Client: My target is the peptidase M12B domain of human ADAM15: KTVELVIVADHSEAQKYRDFQHLLNRTLEVALLLDTFFRPLNVRVALVGLEAWTQRDLVEISPNPAVTLENFLHWRRAHLLPRLPHDSAQLVTGTSFSGPTVGMAIQNSICSPDFSGGVNMDHSTSILGVASSIAHELGHSLGLDHDLPGNSCPCPGPAPAKTCIMEASTDFLPGLNFSNCSRRALEKALLDGMGSCLFERL

My starting design is a 76-residue minibinder: MKHLYIKAINFIRLMFARVVEAYQEGDLEKFFKLLKRALEASASNEEHAELAKEFIEEFIKNGGNGEAAIKEAKIN

In silico complex, binder last:
Amino acid sequence: KTVELVIVADHSEAQKYRDFQHLLNRTLEVALLLDTFFRPLNVRVALVGLEAWTQRDLVEISPNPAVTLENFLHWRRAHLLPRLPHDSAQLVTGTSFSGPTVGMAIQNSICSPDFSGGVNMDHSTSILGVASSIAHELGHSLGLDHDLPGNSCPCPGPAPAKTCIMEASTDFLPGLNFSNCSRRALEKALLDGMGSCLFERL
Amino acid sequence: MKHLYIKAINFIRLMFARVVEAYQEGDLEKFFKLLKRALEASASNEEHAELAKEFIEEFIKNGGNGEAAIKEAKIN
């Protein structure tokens, strides 16, 4: 099963890079990390597009992540999906969301023309930060819930990463592995018929 | 660092909340734009379409307030 992914960099995110080639190289590295993160779940991630808003944002970017998500998903359906088939679109913003929030997505939304995507704040200088955030939001689209702290969903990852990707809150270290709870939830979602577009390969 | 998620039905409730907000601000261009967007997103699912219908009926009946049909949308 393969998620065909587009990453969209808003104006503030694109401005962090010297030119499009540097942004593309970074985005390809993020995509490789995503593919690695999802492989234990028997899901592959393939980057099929990079959209960069180099001149100006094409939607309003808000500190309220729900507003940004609505604006982004509307643009995705109206302007991206018709010209570039894909299963999920993930916005990376160089701006900050209010409070401690770094990402948001719609649960069980994969394959939906209206809802399949997420928004992610580029909150860390480490590539692992944004890659983990995108994995988290894509996980929600795939039907994954937040892991509960400390007991029923132990994180198998090695030190120093003590948190799993689907934990709702993290400290300085990003989650790098999915828990067994995430794996079971994905298996159930696919058996329940979620994600039909993931079987329609290029 | 905190991640949020929301179910599609609750996301639609937030879309309609923005419609009400635009109306209350007197921004009719934004109101009609956001209303069209919310109705289009609701059309593909019967439960979502029923929510949209309840919102419209209440909004008209109550002179620009759809609060009861929207309920407080839950973000997780």

Where does it sit?

Consultant: Its first strand pairs with the target's Gly103 to Ile106 strand, beside target His136, Glu137 and His140. Two binder helices cover a neighbouring surface around target Glu70 and Phe115. Every structure and binding effect we discuss is computed, not measured. Each step modifies the incumbent, meaning the best design so far.

Client: The first substitution is Tyr5Lys. Binder Tyr5 lies against target Gln107, His140 and His146. How does the variant stack up against the incumbent?

Consultant: Roughly level in predicted binding, so the starting design stays. Lys5 gives up target His146 and forms a salt bridge with Asp145, plausibly an even trade of aromatic packing for charge pairing.

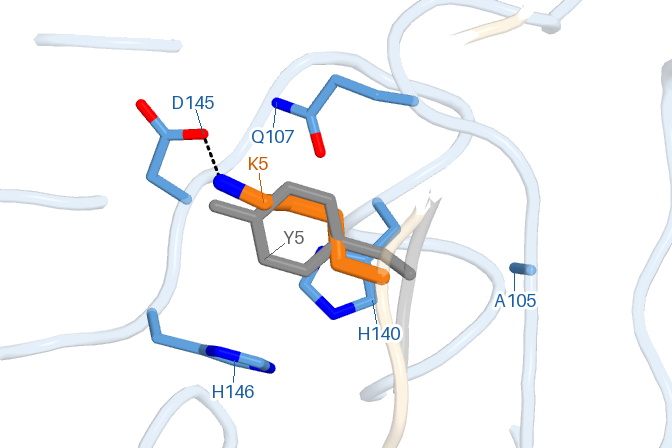
Tyr5Lys, with the old side chain gray, the new one orange, and target residues including Gln107, His140 and Asp145 blue. These views use one predicted model apiece and draw its polar contacts as dashes; the description keeps to bonds found in a majority of the models.

Client: Is binding preserved, improved or reduced following Tyr5Lys+Asn65Glu? Binder Asn65 is a loop residue with no stable target contact.

Consultant: Slightly reduced, by prediction. Lys5 again pairs with target Asp145, though it leaves Gln107. Binder Glu65 stays off the interface, so its role is unclear.

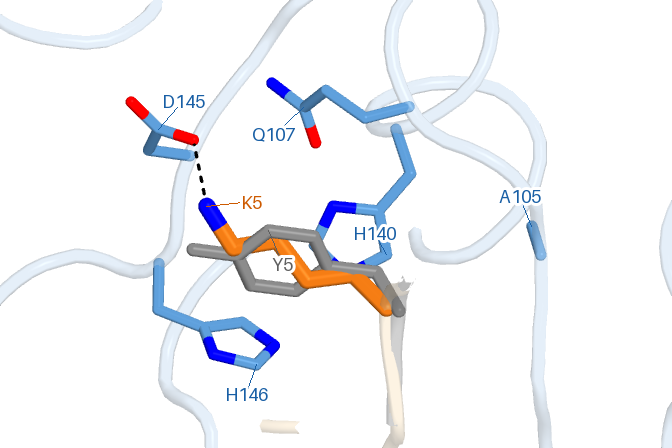
Tyr5Lys beside target His140, Asp145 and His146.

Client: Does Lys7Met+Ala8Tyr improve complementarity? Lys7 grazes target Ile106 and Gln107, while Ala8 rests on target Phe115.

Consultant: No, predicted binding worsens greatly, and the binder cannot be placed reliably. Tyrosine may be too bulky for position 8, but the two effects are inseparable here.

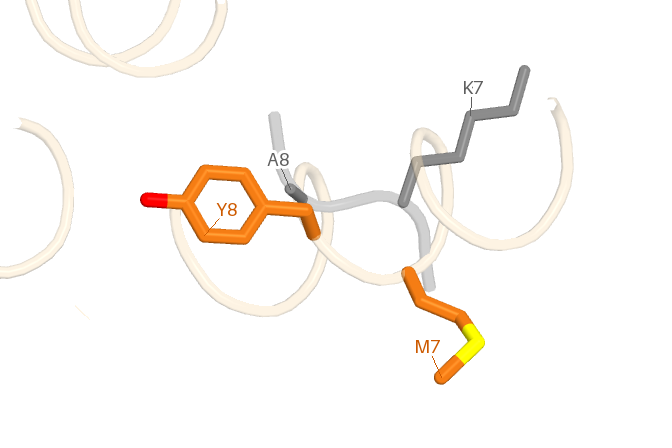
Lys7Met+Ala8Tyr, with the old binder laid onto the new pose.

Client: How does Ile6Leu+Arg18Val compare? Ile6 touches target Met104 and Ile106. Arg18 meets target Val67, salt-bridges Glu70 and hydrogen-bonds to Asn71.

Consultant: It is predicted to fall far behind. Leu6 keeps the backbone pairing but loses target Ile106, and Val18 keeps none of arginine's contacts. A short nonpolar side chain cannot replace that charged reach, though either loss could matter.

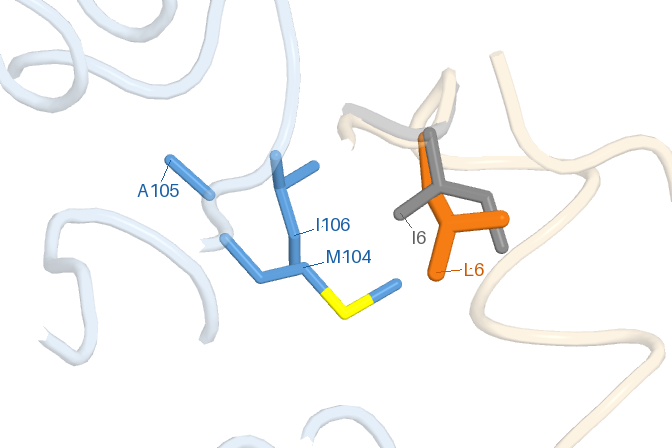
Ile6Leu beside target Met104, Ala105 and Ile106.

Client: What happens to binding with Lys2Leu+Ile6Val+Ala8Leu+Phe11Val? Besides positions 6 and 8, this alters Lys2, on target Pro100, and Phe11, nestled among target Leu69, Glu70, Leu73, Ile106 and Phe115.

Consultant: It is sharply reduced in the prediction, with no trustworthy binding arrangement. Shrinking Phe11 might leave a hydrophobic patch unfilled, but no single substitution can be blamed.

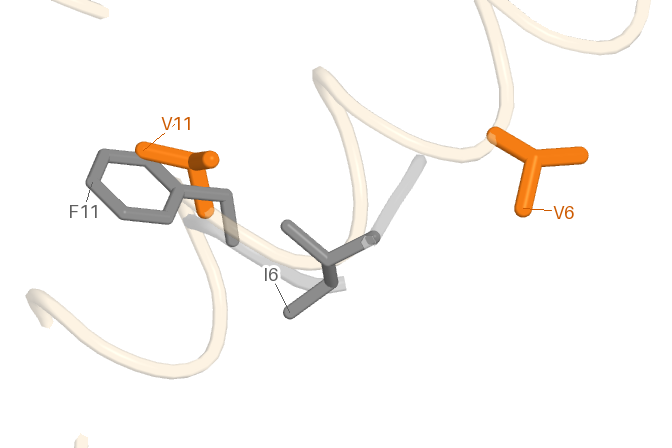
Phe11Val and Ile6Val, with the old binder superimposed on the new pose.

Client: Does His3Gln+Ile6Asn improve the fit? His3 contacts target Val102, Ser133 and His136 and hydrogen-bonds to Glu137, while Ile6 has its nonpolar partners.

Consultant: No, computed binding is much worse, and the binder's placement is uncertain. Polar asparagine probably suits target Met104 and Ile106 poorly, and glutamine may not reproduce the histidine ring's fit.

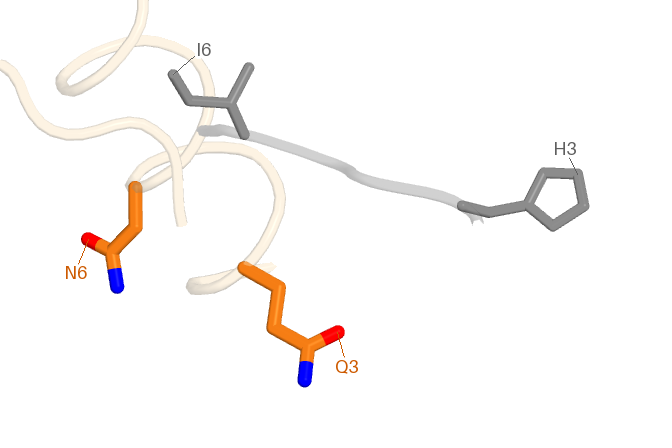
His3Gln+Ile6Asn, with the old binder overlaid on the new pose.

Client: Where does Ala8Pro+Asn76Glu stand? Ala8 touches target Phe115, and binder Asn76 only brushes target His146.

Consultant: Slightly ahead in predicted binding, so it becomes the incumbent. Pro8 leans on target Ile106, while binder Glu76 remains peripheral. Proline restricts the backbone and often suits the start of a helix, so it may steady this junction of strand and helix.

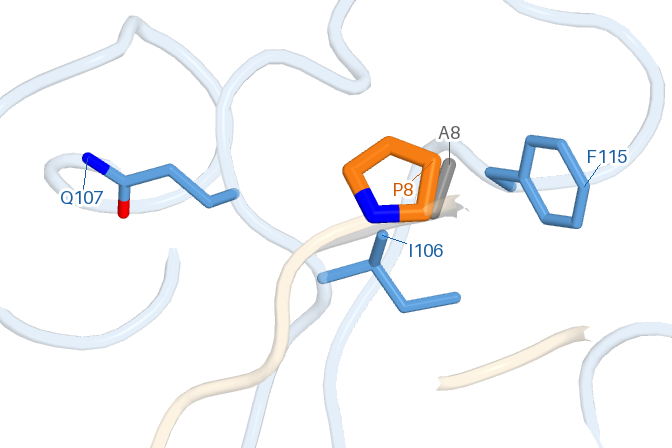
Ala8Pro near target Ile106, Gln107 and Phe115.

Client: Is binding preserved, improved or reduced after Lys7Ser+Pro8Ile+Phe11Leu+Ser44His? Pro8 and Phe11 share target Ile106, which Lys7 skims, and Ser44 hardly reaches target Asp114.

Consultant: Greatly reduced, as modelled. Ile8 contacts target Phe115 instead, Leu11 loses target Leu69, and positions 7 and 44 stay marginal. Binder Ile12 and Arg18 also lose packing, suggesting that the helix seats less well.

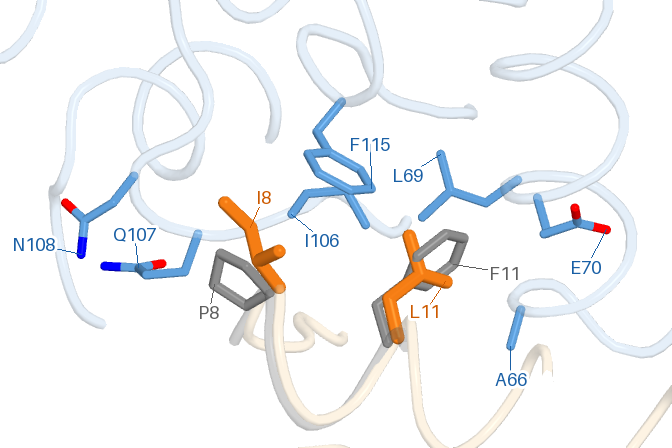
Phe11Leu and Pro8Ile among target Leu69, Glu70, Ile106 and Phe115.

Client: Does Leu4His+Arg18His improve complementarity? Leu4 lies on target Thr101 and Met104, and Arg18 pairs with target Glu70.

Consultant: No, binding is expected to worsen substantially. His4 adds a hydrogen bond to target Thr101, and His18 makes one to target Glu70. However, Glu70 loses its salt bridges to binder positions 18 and 37, which mostly neutral histidine probably cannot make up for.

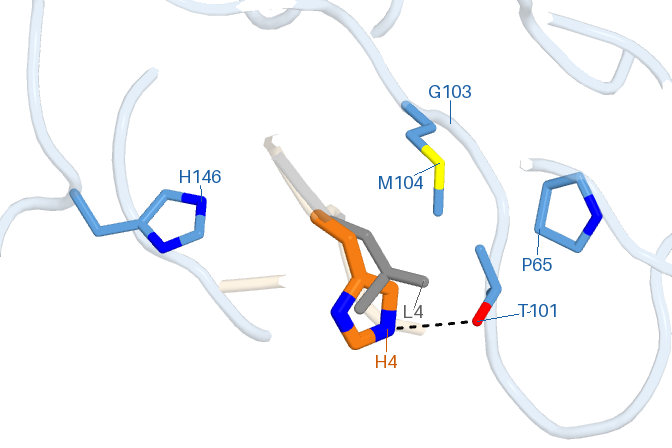
Leu4His beside target Thr101, Gly103 and Met104.

Client: How does Tyr5Lys+Lys36Asp+Ala43Ser+Glu76Asn stack up? Tyr5 lies against the target histidines, binder Glu76 grazes target His146, and Lys36 and Ala43 have no lasting contacts.

Consultant: Behind the incumbent, by prediction. Lys5 bridges to target Asp145 and retains tyrosine's packing partners, while the other three gain nothing. These contacts don't explain the decline.

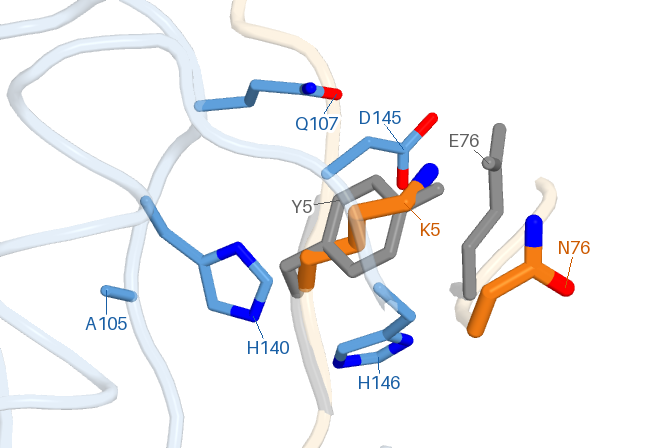
Tyr5Lys and Glu76Asn with target Gln107, His140, Asp145 and His146.

Client: What becomes of binding with Pro8Ala alone, removing the proline that rests on target Ile106?

Consultant: It is predicted to be reduced. Ala8 returns to target Phe115. Because binder Glu76 is unchanged, this isolates a benefit from proline, perhaps through its rigidity or its packing.

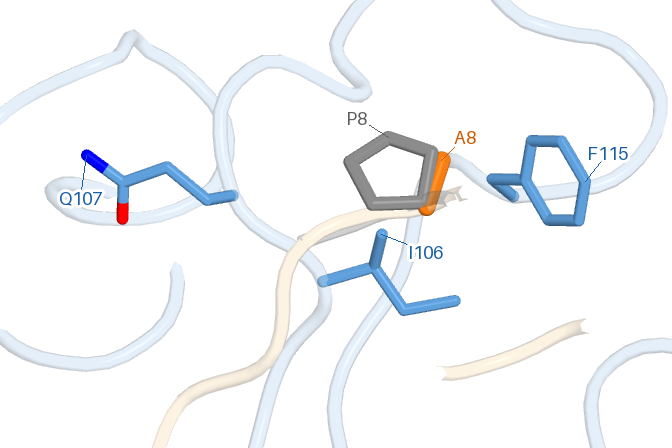
Pro8Ala near target Ile106 and Phe115.

Client: Does Ile6Val improve the fit where Ile6 meets target Met104 and Ile106?

Consultant: Yes, predicted binding improves, and Val6 joins Pro8 and Glu76 in the incumbent. It keeps the same partners, including backbone bonds to target Ala105 and Gln107, so contacts alone give no reason. Valine may retain isoleucine's strand-favoring beta branching while fitting more easily. Its earlier appearance in a losing group hides that benefit.

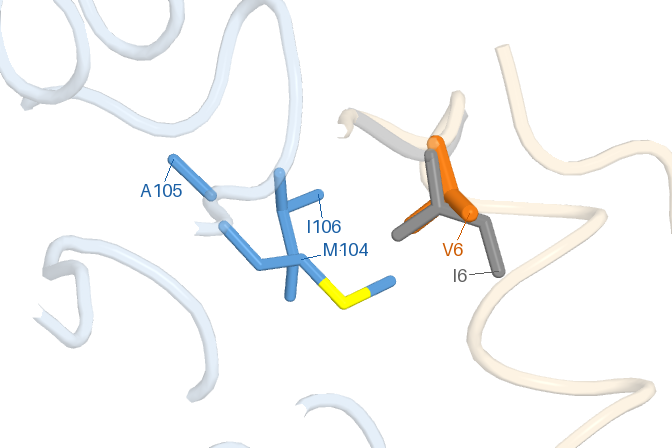
Ile6Val against target Met104, Ala105 and Ile106.

Client: How does Tyr5Lys+Ile12Leu compare? Tyr5 now also hydrogen-bonds to target Asp145, and Ile12 touches target Phe115.

Consultant: It trails in computed binding. Lys5 salt-bridges target Asp145 and hydrogen-bonds to Gln107, while Leu12 still meets target Phe115. Leucine's shape may suit that ring less well, but this step doesn't isolate it.

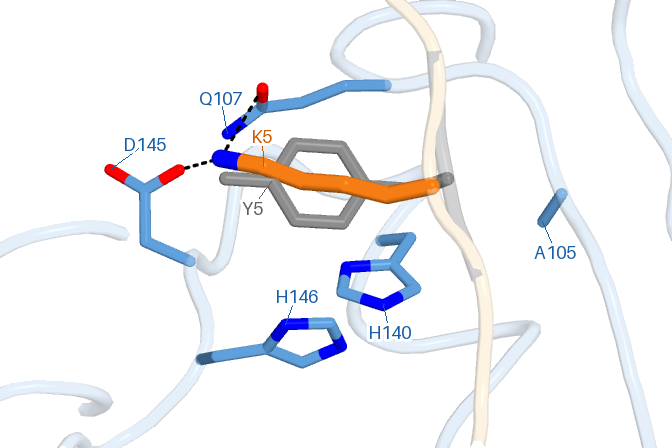
Tyr5Lys with target Gln107, His140 and Asp145.

Client: Is binding preserved, improved or reduced following Tyr5Lys+Asn10Asp+Glu50Lys+Lys53Glu? Of these, only Tyr5 consistently touches the target, around His140 and Asp145.

Consultant: Improved, in the prediction, and all four enter the incumbent. Lys5 makes the same contacts as in the previous step, so its salt bridge alone cannot explain the gain. The other three remain off the interface and might help through helix stability or charge distribution.

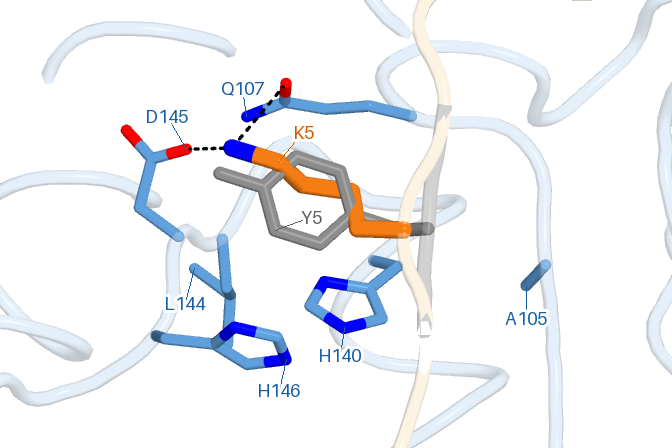
Tyr5Lys among target Gln107, His140, Leu144 and Asp145.

Client: Does Lys2Tyr+His3Asn+Val6Phe+Arg37His improve complementarity? Lys2, His3 and Val6 engage target Pro100, Glu137 and Met104 respectively, and Arg37 engages target Glu70, Asn71 and His74.

Consultant: No, modelled binding is far worse, with no dependable pose to inspect. Phenylalanine may crowd position 6, and the shorter residues at 3 and 37 may miss their polar partners.

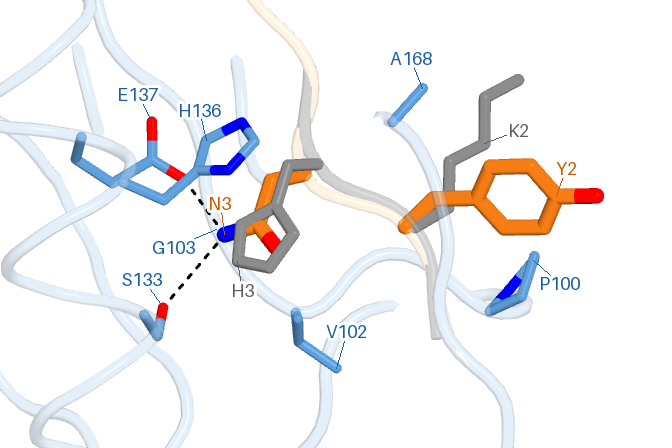
His3Asn and Lys2Tyr, with the old binder laid over the new pose.

Client: Where does Lys36Gly stand? Lys36 sits in the binder's second helix without a regular target partner.

Consultant: Behind the incumbent in predicted binding. Gly36 has no partner either, and the decline comes despite a new salt bridge from binder Glu40 to target Arg77. Flexible glycine may weaken the helix carrying binder Arg37.

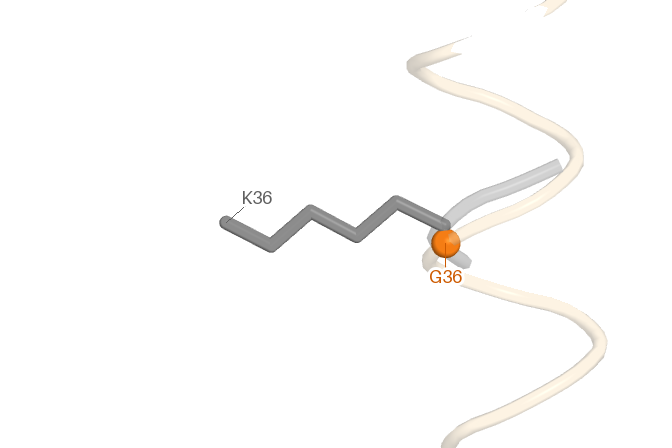
Lys36Gly in the binder.

Client: And how does binding fare with Val20Ile+Glu46Pro? Both are helix positions with no persistent target contact.

Consultant: It is predicted to be about preserved, so the incumbent stays. Neither new residue engages the target, and the fold seems to tolerate the pair.

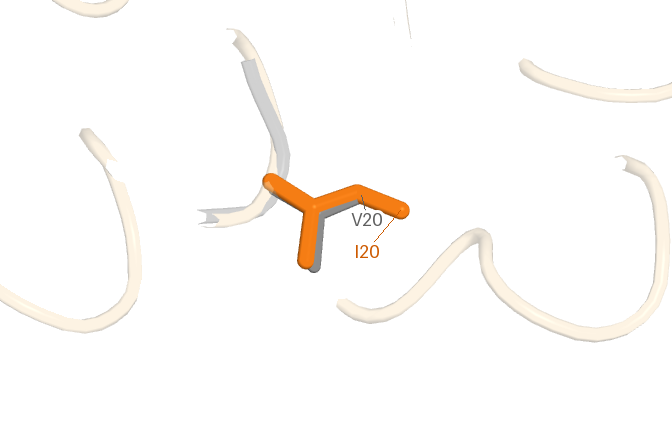
Val20Ile in the binder.

Client: Which design is best overall?

Consultant: The one carrying Tyr5Lys+Ile6Val+Ala8Pro+Asn10Asp+Glu50Lys+Lys53Glu+Asn76Glu, predicted to bind far better than the start, with a confidently modelled interface: MKHLKVKPIDFIRLMFARVVEAYQEGDLEKFFKLLKRALEASASNEEHAKLAEEFIEEFIKNGGNGEAAIKEAKIE

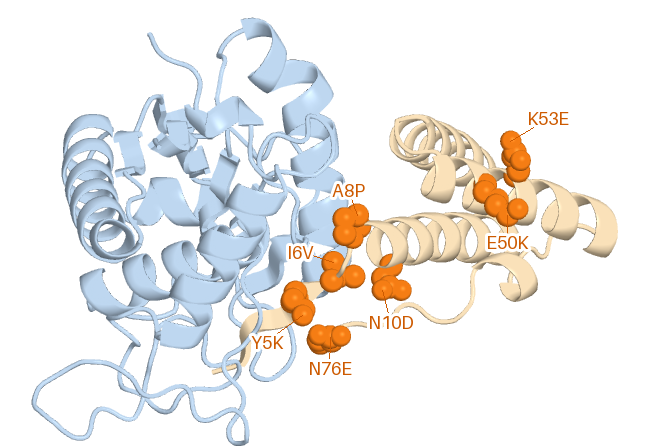
The final complex, with the target pale blue, the binder pale orange and side chains differing from the start as orange spheres.

Client: What does this target want from a binder?

Consultant: The predictions favor a strand paired to the target's backbone, with His3 reaching target Glu137, nonpolar Leu4 on target Met104, and small, beta-branched Val6 against target Met104 and Ile106. Position 5 accepts tyrosine or lysine near target Asp145, and proline is preferred at 8.

On the helices, they favor aromatic Phe11 against target Leu69, Ile106 and Phe115, with Ile12 alongside, and long, positive Arg18 and Arg37 around target Glu70. Support for keeping positions 3, 4, 11, 12, 18 and 37 comes only from contacts and grouped substitutions.

With that same caution, the predictions argue against bulky or polar residues at 6, large ones at 8, a smaller one at 11, and shortening either arginine. They also disfavor glycine at 36, even though that position lies outside the interface.